A glutamine on one strand of Acinetobacter glutamate 5-kinase meets three residues of our starting nanobody: one rests against it, and two form hydrogen bonds with it. Nearby, a target loop presents two phenylalanines and a tyrosine.

Target sequence: MKNKIQSKVGKAFDKKLGDAVDTFTCSKEIQSGNFDFATQTYPVITVEAYTGRGVLFGSYLKDMVKPTDYQVTDCKAIVLQNEVTQVPQIGDVWTTSKGRFKLVNIGVDSVSATYTAQLRKVSA

Starting nanobody: QVQLQESGGGSVQPGGSLTLSCAASGYFFIFVGVGWFRQAPGKENEGVAAISFSMTNQTYADSVKGRFTISRDNAKDTVYLRMNSLKPEDTAIYYCASDFTEIGGKKDLDYWGQGTQVTVSS

Predicted structure:
């Protein structure tokens, strides 16, 4: 059931929502090992990356219940679960066609096989 | 410019507790690795605790293990140091320090806050 739903949602993204669908990338450092206070460094630093796609720039303005720590400029993103190779973490920065956005919240929608993400533009 | 602001310091009796906060703000930066450091009068600066971006790695100085807990909220760009079972030797100015990755540019820089005083006295 879930695989069929995910395939059907992916086809709807391709067919019905094509102009509204955007891709994103995330690349982040992973620090491992004990922090060395004298040098202020981690002994191991690697880079992890993932990509995905979805409708990234929805609005919360019409939602009856706003998400936690809502700001009026936050975007609601709907992202296909099976197209993202890693589970996104709060604090990840997504690079999109409209700039960079911080992931400030994420939820799973099992019914539609999507992540629902609260995105905040990275700015001063 | 990136700014770090410590808060939560104060005076407590031995055995007491305090929670320090370090809030980051700035334009086009990602708040990456964070450490707490302290300096007591007449002593060298020493590391206290550090936490990784993913929150999977916490490092503590031996003198504070089991008493202090570091945590972070990446949605709010804030790091916390919960200090329990405080001792007079914990008296110091506490600083947070971080490096930041400039979005669209070079990784940058050791940034330090202005410090917050913790005093533990009988």
């Amino acid at each position: 059931m879930k695989n069929k739903i995910q395939s059907k949602v992916g086809k709807a993204f391709d067919k019905k929502l094509g102009d509204a669908v955007d891709t994103f990338t995330c690349s982040k450092e992973i620090q491992s090992g004990n922090f060395d206070f004298a040098t202020q460094t981690y002994p191991v630093i690697t880079v992890e990356a993932y990509t995905g796609r979805g409708v990234l720039f929805g609005s919360y303005l019409k939602d009856m219940v706003k998400p936690t720590d809502y700001q009026v400029t936050d975007c609601k993103a709907i992202v296909l679960q099976n197209e993202v190779t890693q589970v996104p973490q709060i604090g990840d920065v997504w690079t999109t066609s409209k700039g960079r956005f911080k992931l400030v919240n994420i939820g799973v929608d099992s019914v539609s096989a999507t992540y629902t993400a609260q995105l905040r533009k990275v700015s001063a | 410019q990136v700014q770090l602001q410590e808060s939560g310091g104060g005076s407590v009796q031995p055995g007491g507790s305090l929670t320090l906060s370090c809030a980051a703000s700035g334009y086009f930066f990602i708040f990456v690795g964070v450490g707490w450091f302290r300096q007591a009068p007449g002593k060298e600066n020493e590391g206290v605790a550090a936490i990784s971006f993913s929150m999977t790695n916490q490092t503590y100085a031996d003198s504070v293990k089991g008493r202090f807990t570091i945590s972070r909220d990446n949605a709010k760009d804030t790091v916390y140091l919960r200090m329990n079972s405080l001792k007079p030797e914990d008296t110091a100015i506490y600083y947070c320090a971080s490096d930041f990755t400039e979005i669209g540019g070079k990784k940058d820089l050791d940034y330090w806050g202005q410090g917050t005083q913790v005093t533990v006295s009988s």

All structures and binding outcomes here are computed, not measured. Numbering is sequential along each chain rather than by an antibody scheme. Every change is in the binder, and each mutant is compared with its parent, the best design so far.

## Mutant 1: Along CDR2

What happens with S to M at position 52, N to S at 57 and T to W at 59?

Prediction: Computed binding drops sharply. In the parent, these residues hydrogen-bond to target Y42, Q31 and F35, respectively. Methionine and tryptophan may crowd that surface, but the mutant has no reliable pose to inspect.

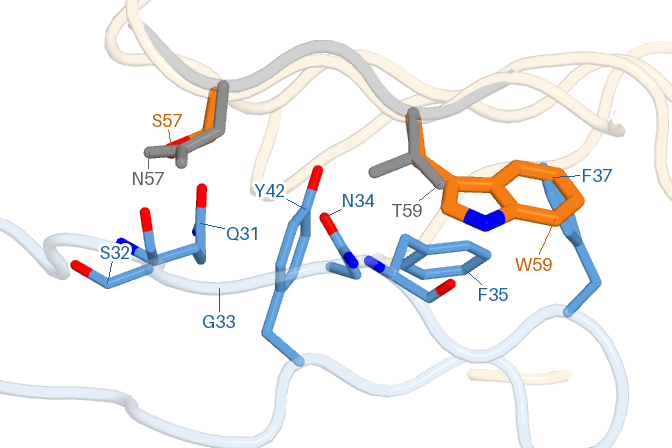
T to W at 59 and N to S at 57, overlaid on the parent's pose near target Q31 and F35, with old side chains gray, new ones orange and target residues blue. The close-ups each come from a single predicted structure, whose polar contacts are dashed; the discussion ignores those that don't recur across predictions.

## Mutant 2: An amide and a charge reversal

What about T to N at position 59 and D to K at 99?

Prediction: Binding is predicted to stay about the same, so the parent is kept. Asparagine preserves the bond to target F35's backbone, trading contact with target F37 for N34. In CDR3, K99 newly reaches target T39 and Q40, while binder Y27 loses target A124.

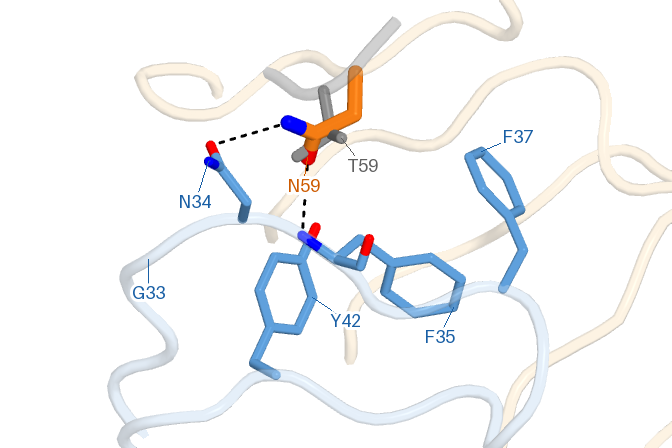
T to N at 59, beside target N34, F35 and F37.

## Mutant 3: Packing positions

How do Y to T at position 27, I to M at 30 and A to Y at 50 fare?

Prediction: Computed binding goes down, and the pose is uncertain. The parent's Y27 touches target S123 and A124, and its I30 touches target V93. Its little A50 sits against target F35 and F37, where tyrosine may not fit.

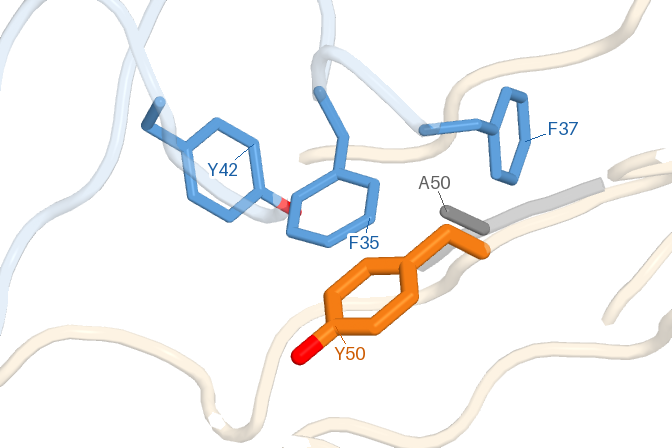
A to Y at 50, near target F35, F37 and Y42.

## Mutant 4: Glutamine and isoleucine

What follows from G to Q at position 26 and T to I at 59?

Prediction: Modelled binding is greatly reduced, with no dependable pose. Binder G26 only grazes target S123, whereas binder T59 bonds to target F35's backbone. Isoleucine keeps threonine's branching but lacks the hydroxyl for that bond.

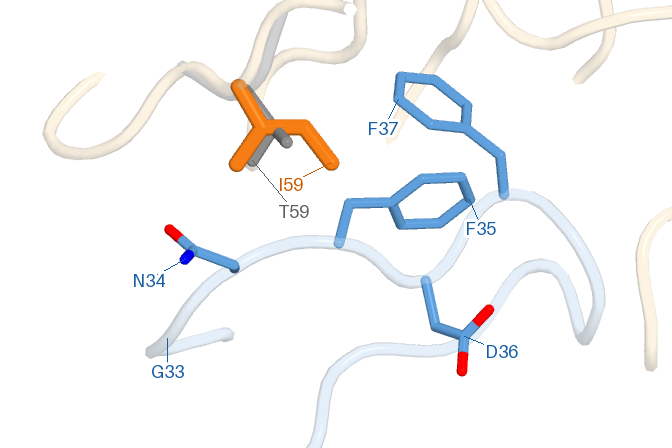
T to I at 59, overlaid on the parent's pose by target F35 and F37.

## Mutant 5: Aspartate and isoleucine

And if T to I at position 59 comes with Y to D at 27?

Prediction: Again computed binding falls steeply, and placement is uncertain. The shared isoleucine is a suspect, though this mutant also removes the ring that lies against target S123 and A124.

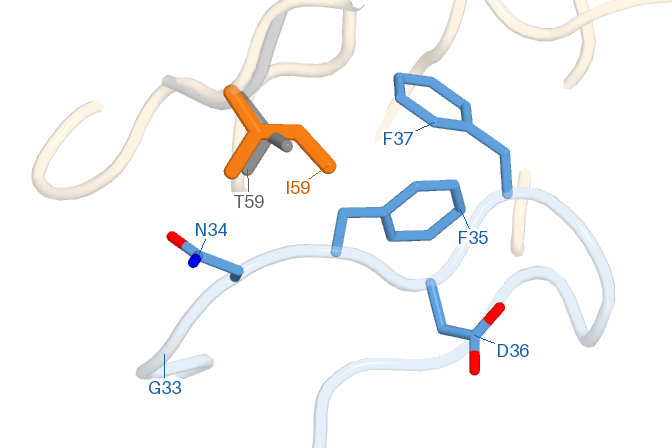
T to I at 59, placed on the parent's pose along target G33 to F37.

## Mutant 6: Moving the branch points

What do I to L at position 51 and N to T at 57 do?

Prediction: They greatly reduce predicted binding and leave the pose unresolved. The parent's I51 merely brushes target Y42, but its N57 bonds to target Q31's backbone, which the shorter threonine may not reach.

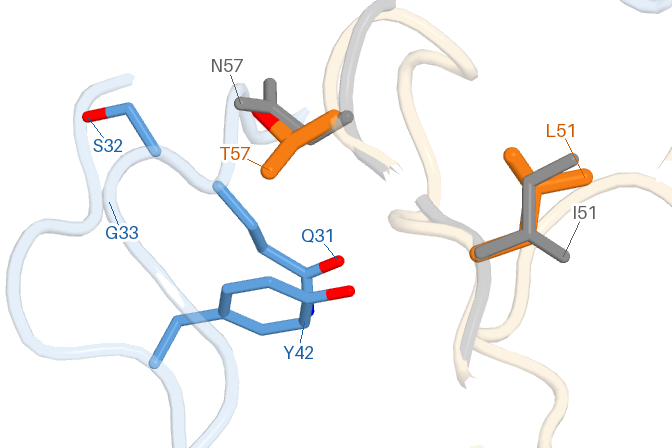
N to T at 57 and I to L at 51, near target Q31 and Y42.

## Mutant 7: An indole and an acid

How about F to W at position 53 and T to D at 59?

Prediction: Computed binding goes far down, without a trustworthy pose. Tryptophan enlarges a ring that rests on target G91. Aspartate cannot normally donate the hydrogen bond that threonine can offer target F35's backbone. Either could contribute.

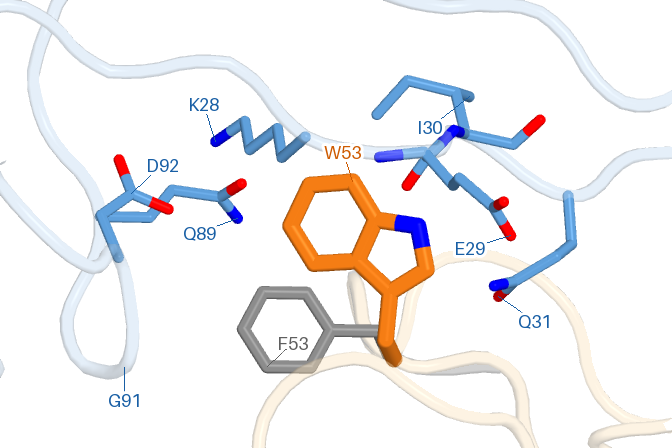
F to W at 53, overlaid on the parent's pose near target Q31 and G91.

## Mutant 8: Larger side chains

What comes of N to W at position 57 and T to R at 59?

Prediction: A large fall in computed binding. Two compact residues that bond to the target backbone at Q31 and F35 become bulky ones. Crowding is plausible, though the mutant cannot be placed reliably.

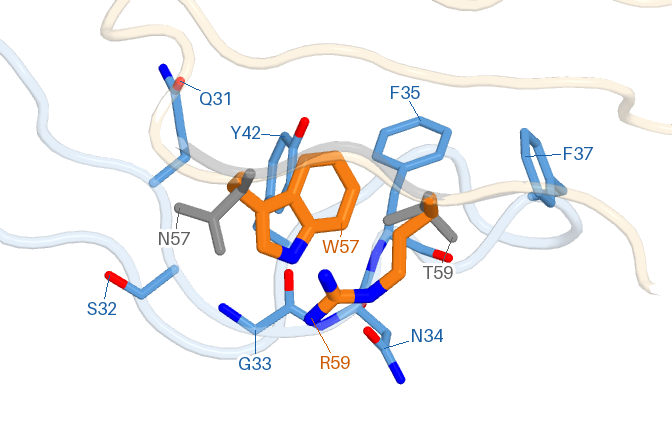
N to W at 57 and T to R at 59, set on the parent's pose near target Q31 and F35.

## Mutant 9: One ring out, another in

What happens with F to K at position 31 and S to Y at 54?

Prediction: Computed binding goes up, and this mutant becomes the parent. Where serine hardly reaches target Q89, Y54 lies against target K28, I30 and Q89 and hydrogen-bonds to D92. Tyrosine seems to suit this mixed patch, offering a ring for packing and a hydroxyl for the carboxylate.

Binder position 31, previously without steady contact, gains a backbone hydrogen bond to target Q31. Binder I51 and T56 add bonds to target Y42 and Q31, respectively. Neither change can be credited alone.

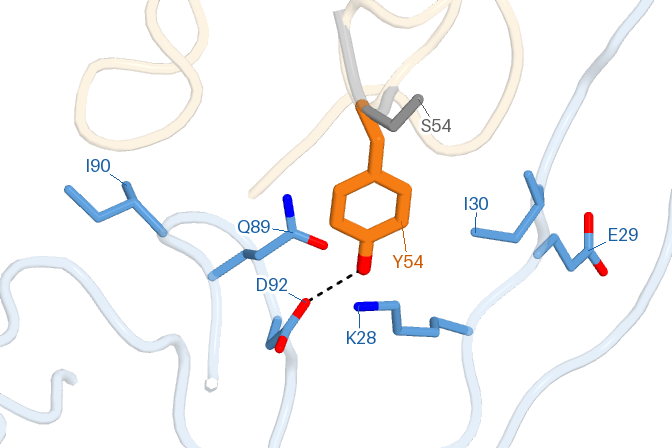
S to Y at 54, among target K28, I30, Q89 and D92.

## Mutant 10: Leucine and tyrosine

How do S to L at position 52 and D to Y at 110 fare?

Prediction: Modelled binding is sharply reduced, and no clear pose emerges. Binder D110 has no steady target contact, while binder S52 nestles against target Y42 and bonds to it through the backbone. Leucine may be too large there.

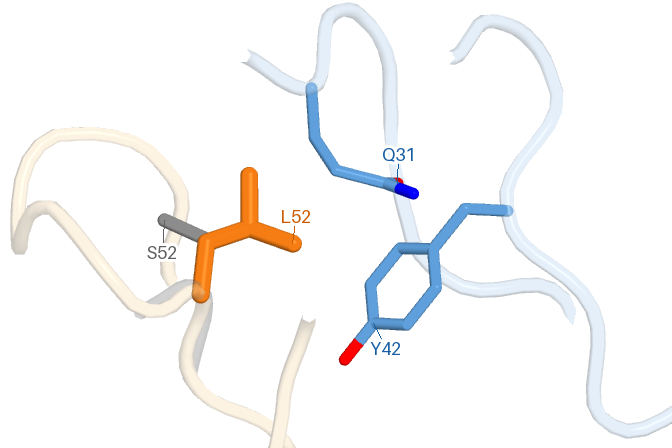
S to L at 52, beside target Q31 and Y42.

## Mutant 11: Three aromatic positions

What about F to Y at position 29, F to W at 53 and Y to S at 54?

Prediction: Computed binding drops steeply. Binder Y29 gains packing with target V93 and R100, and W53 with target K28 and D92. Serine, however, gives up tyrosine's packing and its bond to target D92, a loss that may outweigh those gains.

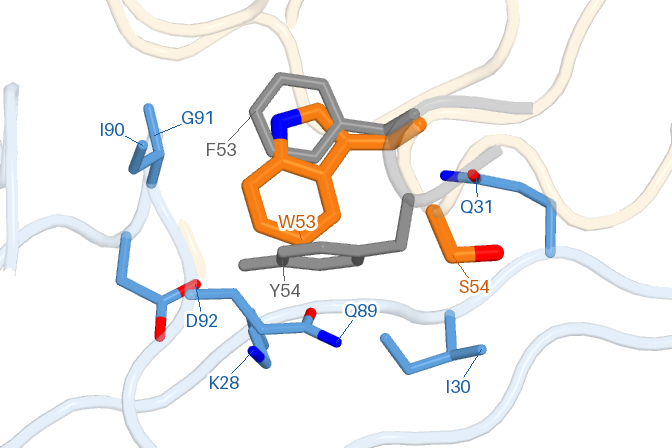
F to W at 53 and Y to S at 54, near target K28, Q89 and D92.

## Mutant 12: Shifting bulk

What follows from F to L at position 29, A to T at 50 and F to W at 53?

Prediction: Much lower computed binding, with an uncertain pose. The parent's F29 only skims target V93, so added bulk against target F35 and F37 (position 50) or G91 (position 53) seems the likelier cause.

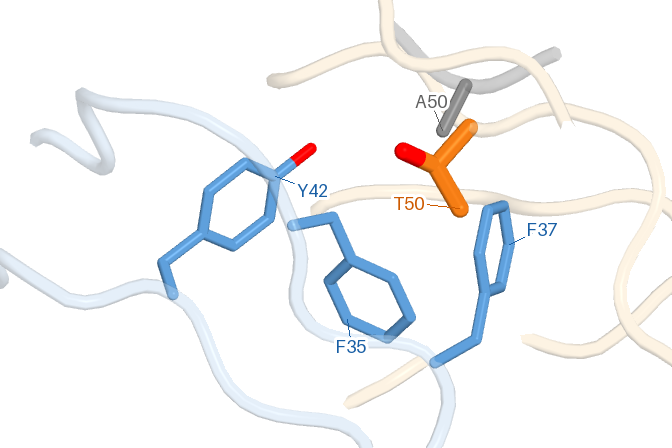
A to T at 50, facing target F35, F37 and Y42.

## Mutant 13: Asparagine and lysine

What do Y to N at position 54 and N to K at 57 do?

Prediction: They send computed binding far down. Binder N54 only grazes target I30 and Q31, losing the bond to D92. Binder K57 touches target G33 but lacks the bond that this parent's N57 makes to its backbone.

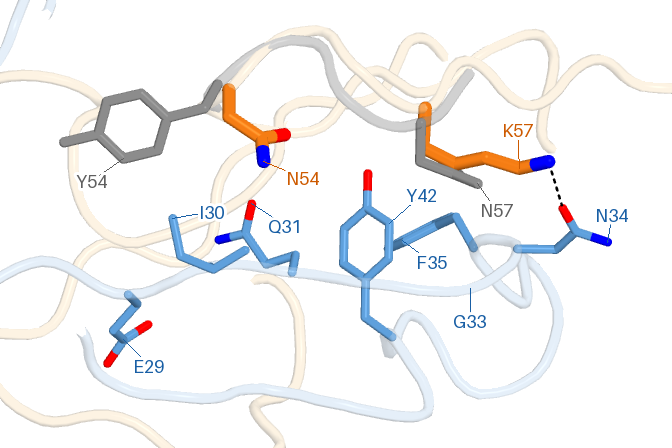
Y to N at 54 and N to K at 57, near target I30, Q31 and G33.

## Mutant 14: Two acids and a phenyl ring

How about G to D at position 33, Y to F at 54 and N to D at 57?

Prediction: Modelled binding is greatly reduced, with no reliable pose. Phenylalanine lacks the hydroxyl for target D92. The acids may also be poorly accommodated, one by target Q31 and Y42, the other by target G33's backbone.

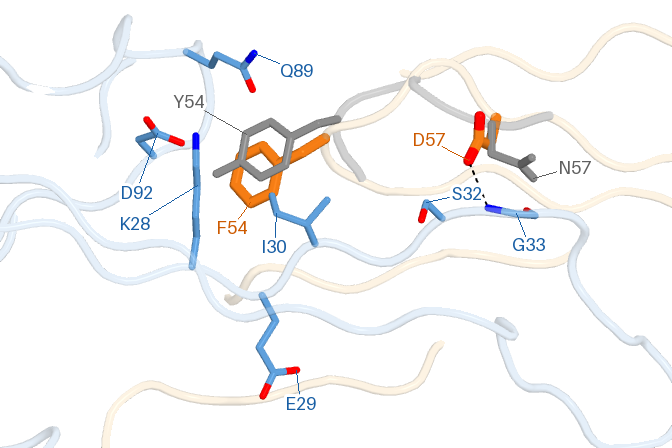
Y to F at 54 and N to D at 57, near target G33, Q89 and D92.

## Mutant 15: Neighbors in CDR1

What happens with I to V at position 30, K to Q at 31 and V to P at 32?

Prediction: Computed binding improves, and all three changes carry forward. Binder Q31 keeps the backbone bond to target Q31, adding packing against target K28 and a bond to E29's backbone. Position 30 still has no steady contact, and 32 still just brushes target Q31.

In CDR3, I103 now settles against target S27, K28 and E29. Proline might help by stiffening CDR1, but its effect is not isolated.

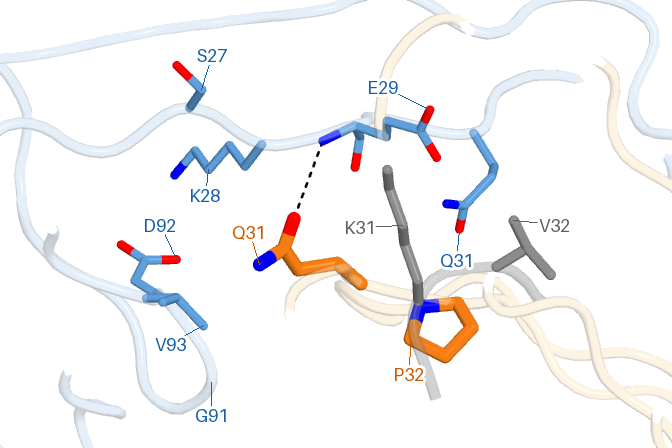
K to Q at 31 and V to P at 32, beside target K28, E29 and Q31.

## Mutant 16: One change per loop

What comes of F to L at position 28, S to A at 52 and I to F at 103?

Prediction: Computed binding goes down. Binder F103 touches the same residues as isoleucine, and L28 loses a faint contact with target V122. Binder A52 keeps its backbone bond to target Y42 but loses the packing. Binder Q31 also lets go of target K28 and Q31, so the cost may be spread out.

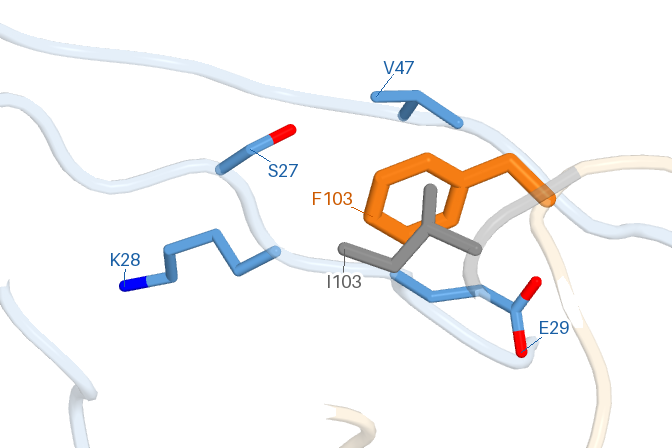
I to F at 103, against target S27, K28, E29 and V47.

## Mutant 17: Leucine and phenylalanine

What about F to L at position 29 and Y to F at 54?

Prediction: Modelled binding falls sharply. Binder F54 retains its packing but loses the bond to target D92, suggesting that the hydroxyl matters. Yet L29 also gives up packing with target R100 and V122, and binder Q31 loses its hydrogen bonds.

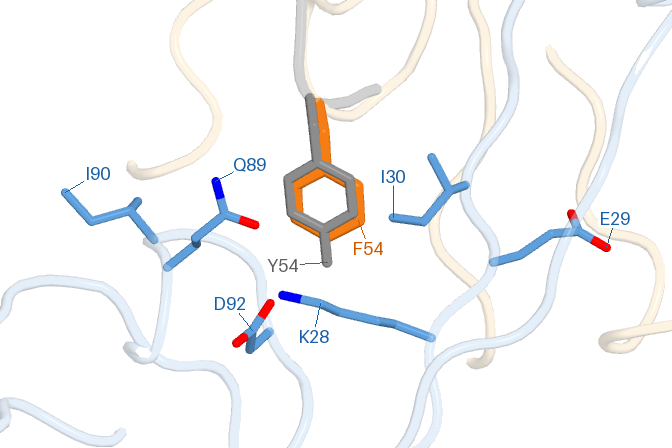
Y to F at 54, among target K28, I30, Q89 and D92.

## Mutant 18: Asparagine, proline and glycine

How do F to N at position 29, G to P at 33 and S to G at 52 fare?

Prediction: Computed binding is essentially unchanged, and the parent stays. Binder N29 keeps target R100 and swaps V122 for V93. Binder G52 retains only the backbone bond to target Y42, but binder P33 and N57 now press against that tyrosine, perhaps compensating.

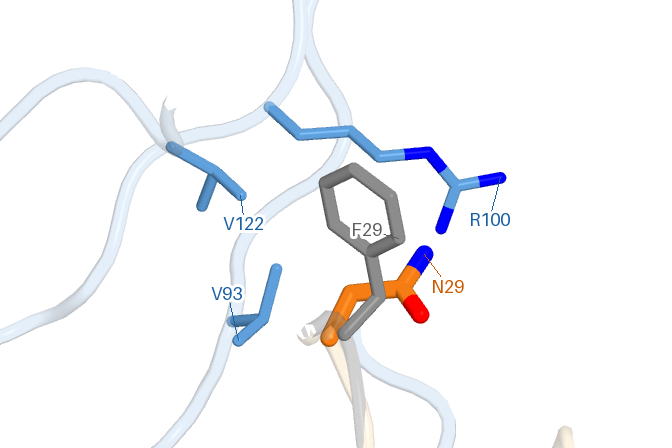
F to N at 29, near target V93, R100 and V122.

## What this target wants

Mutant 15 is the best design overall, with predicted binding far above the start and a moderately confident interface. It carries I to V at position 30, F to Q at 31, V to P at 32 and S to Y at 54.

Final sequence: QVQLQESGGGSVQPGGSLTLSCAASGYFFVQPGVGWFRQAPGKENEGVAAISFYMTNQTYADSVKGRFTISRDNAKDTVYLRMNSLKPEDTAIYYCASDFTEIGGKKDLDYWGQGTQVTVSS

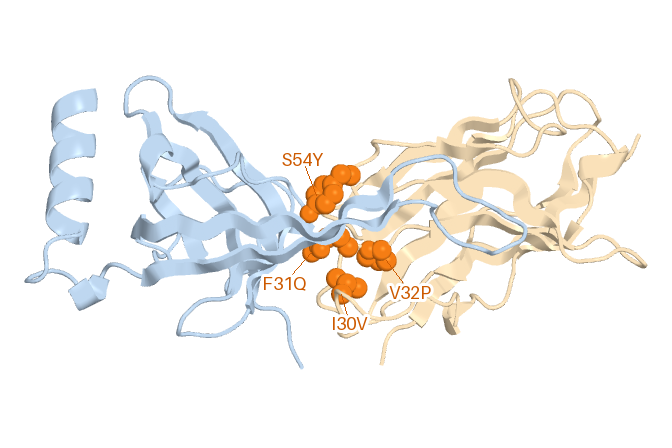
The final complex, with the target pale blue, the binder pale orange and side chains that differ from the start as orange spheres.

Because changes always come in groups, preferences at single positions are inferences. The predictions favor tyrosine at binder position 54, combining packing with a bond to target D92. Along the target's S27 to Q31 strand, they favor a binder with glutamine at 31, phenylalanine at 53 and isoleucine at 103. Binder D77 and K107, never varied, form salt bridges with target K102 and E29, respectively.

Against target F35, F37 and Y42, the predictions favor small binder residues at 50 and 52, asparagine at 57, and a compact, neutral hydrogen-bond donor, threonine or asparagine, at 59. They argue against bulk at these positions, charge at 57 or 59, tryptophan at 53, and giving up either the ring or the hydroxyl at 54.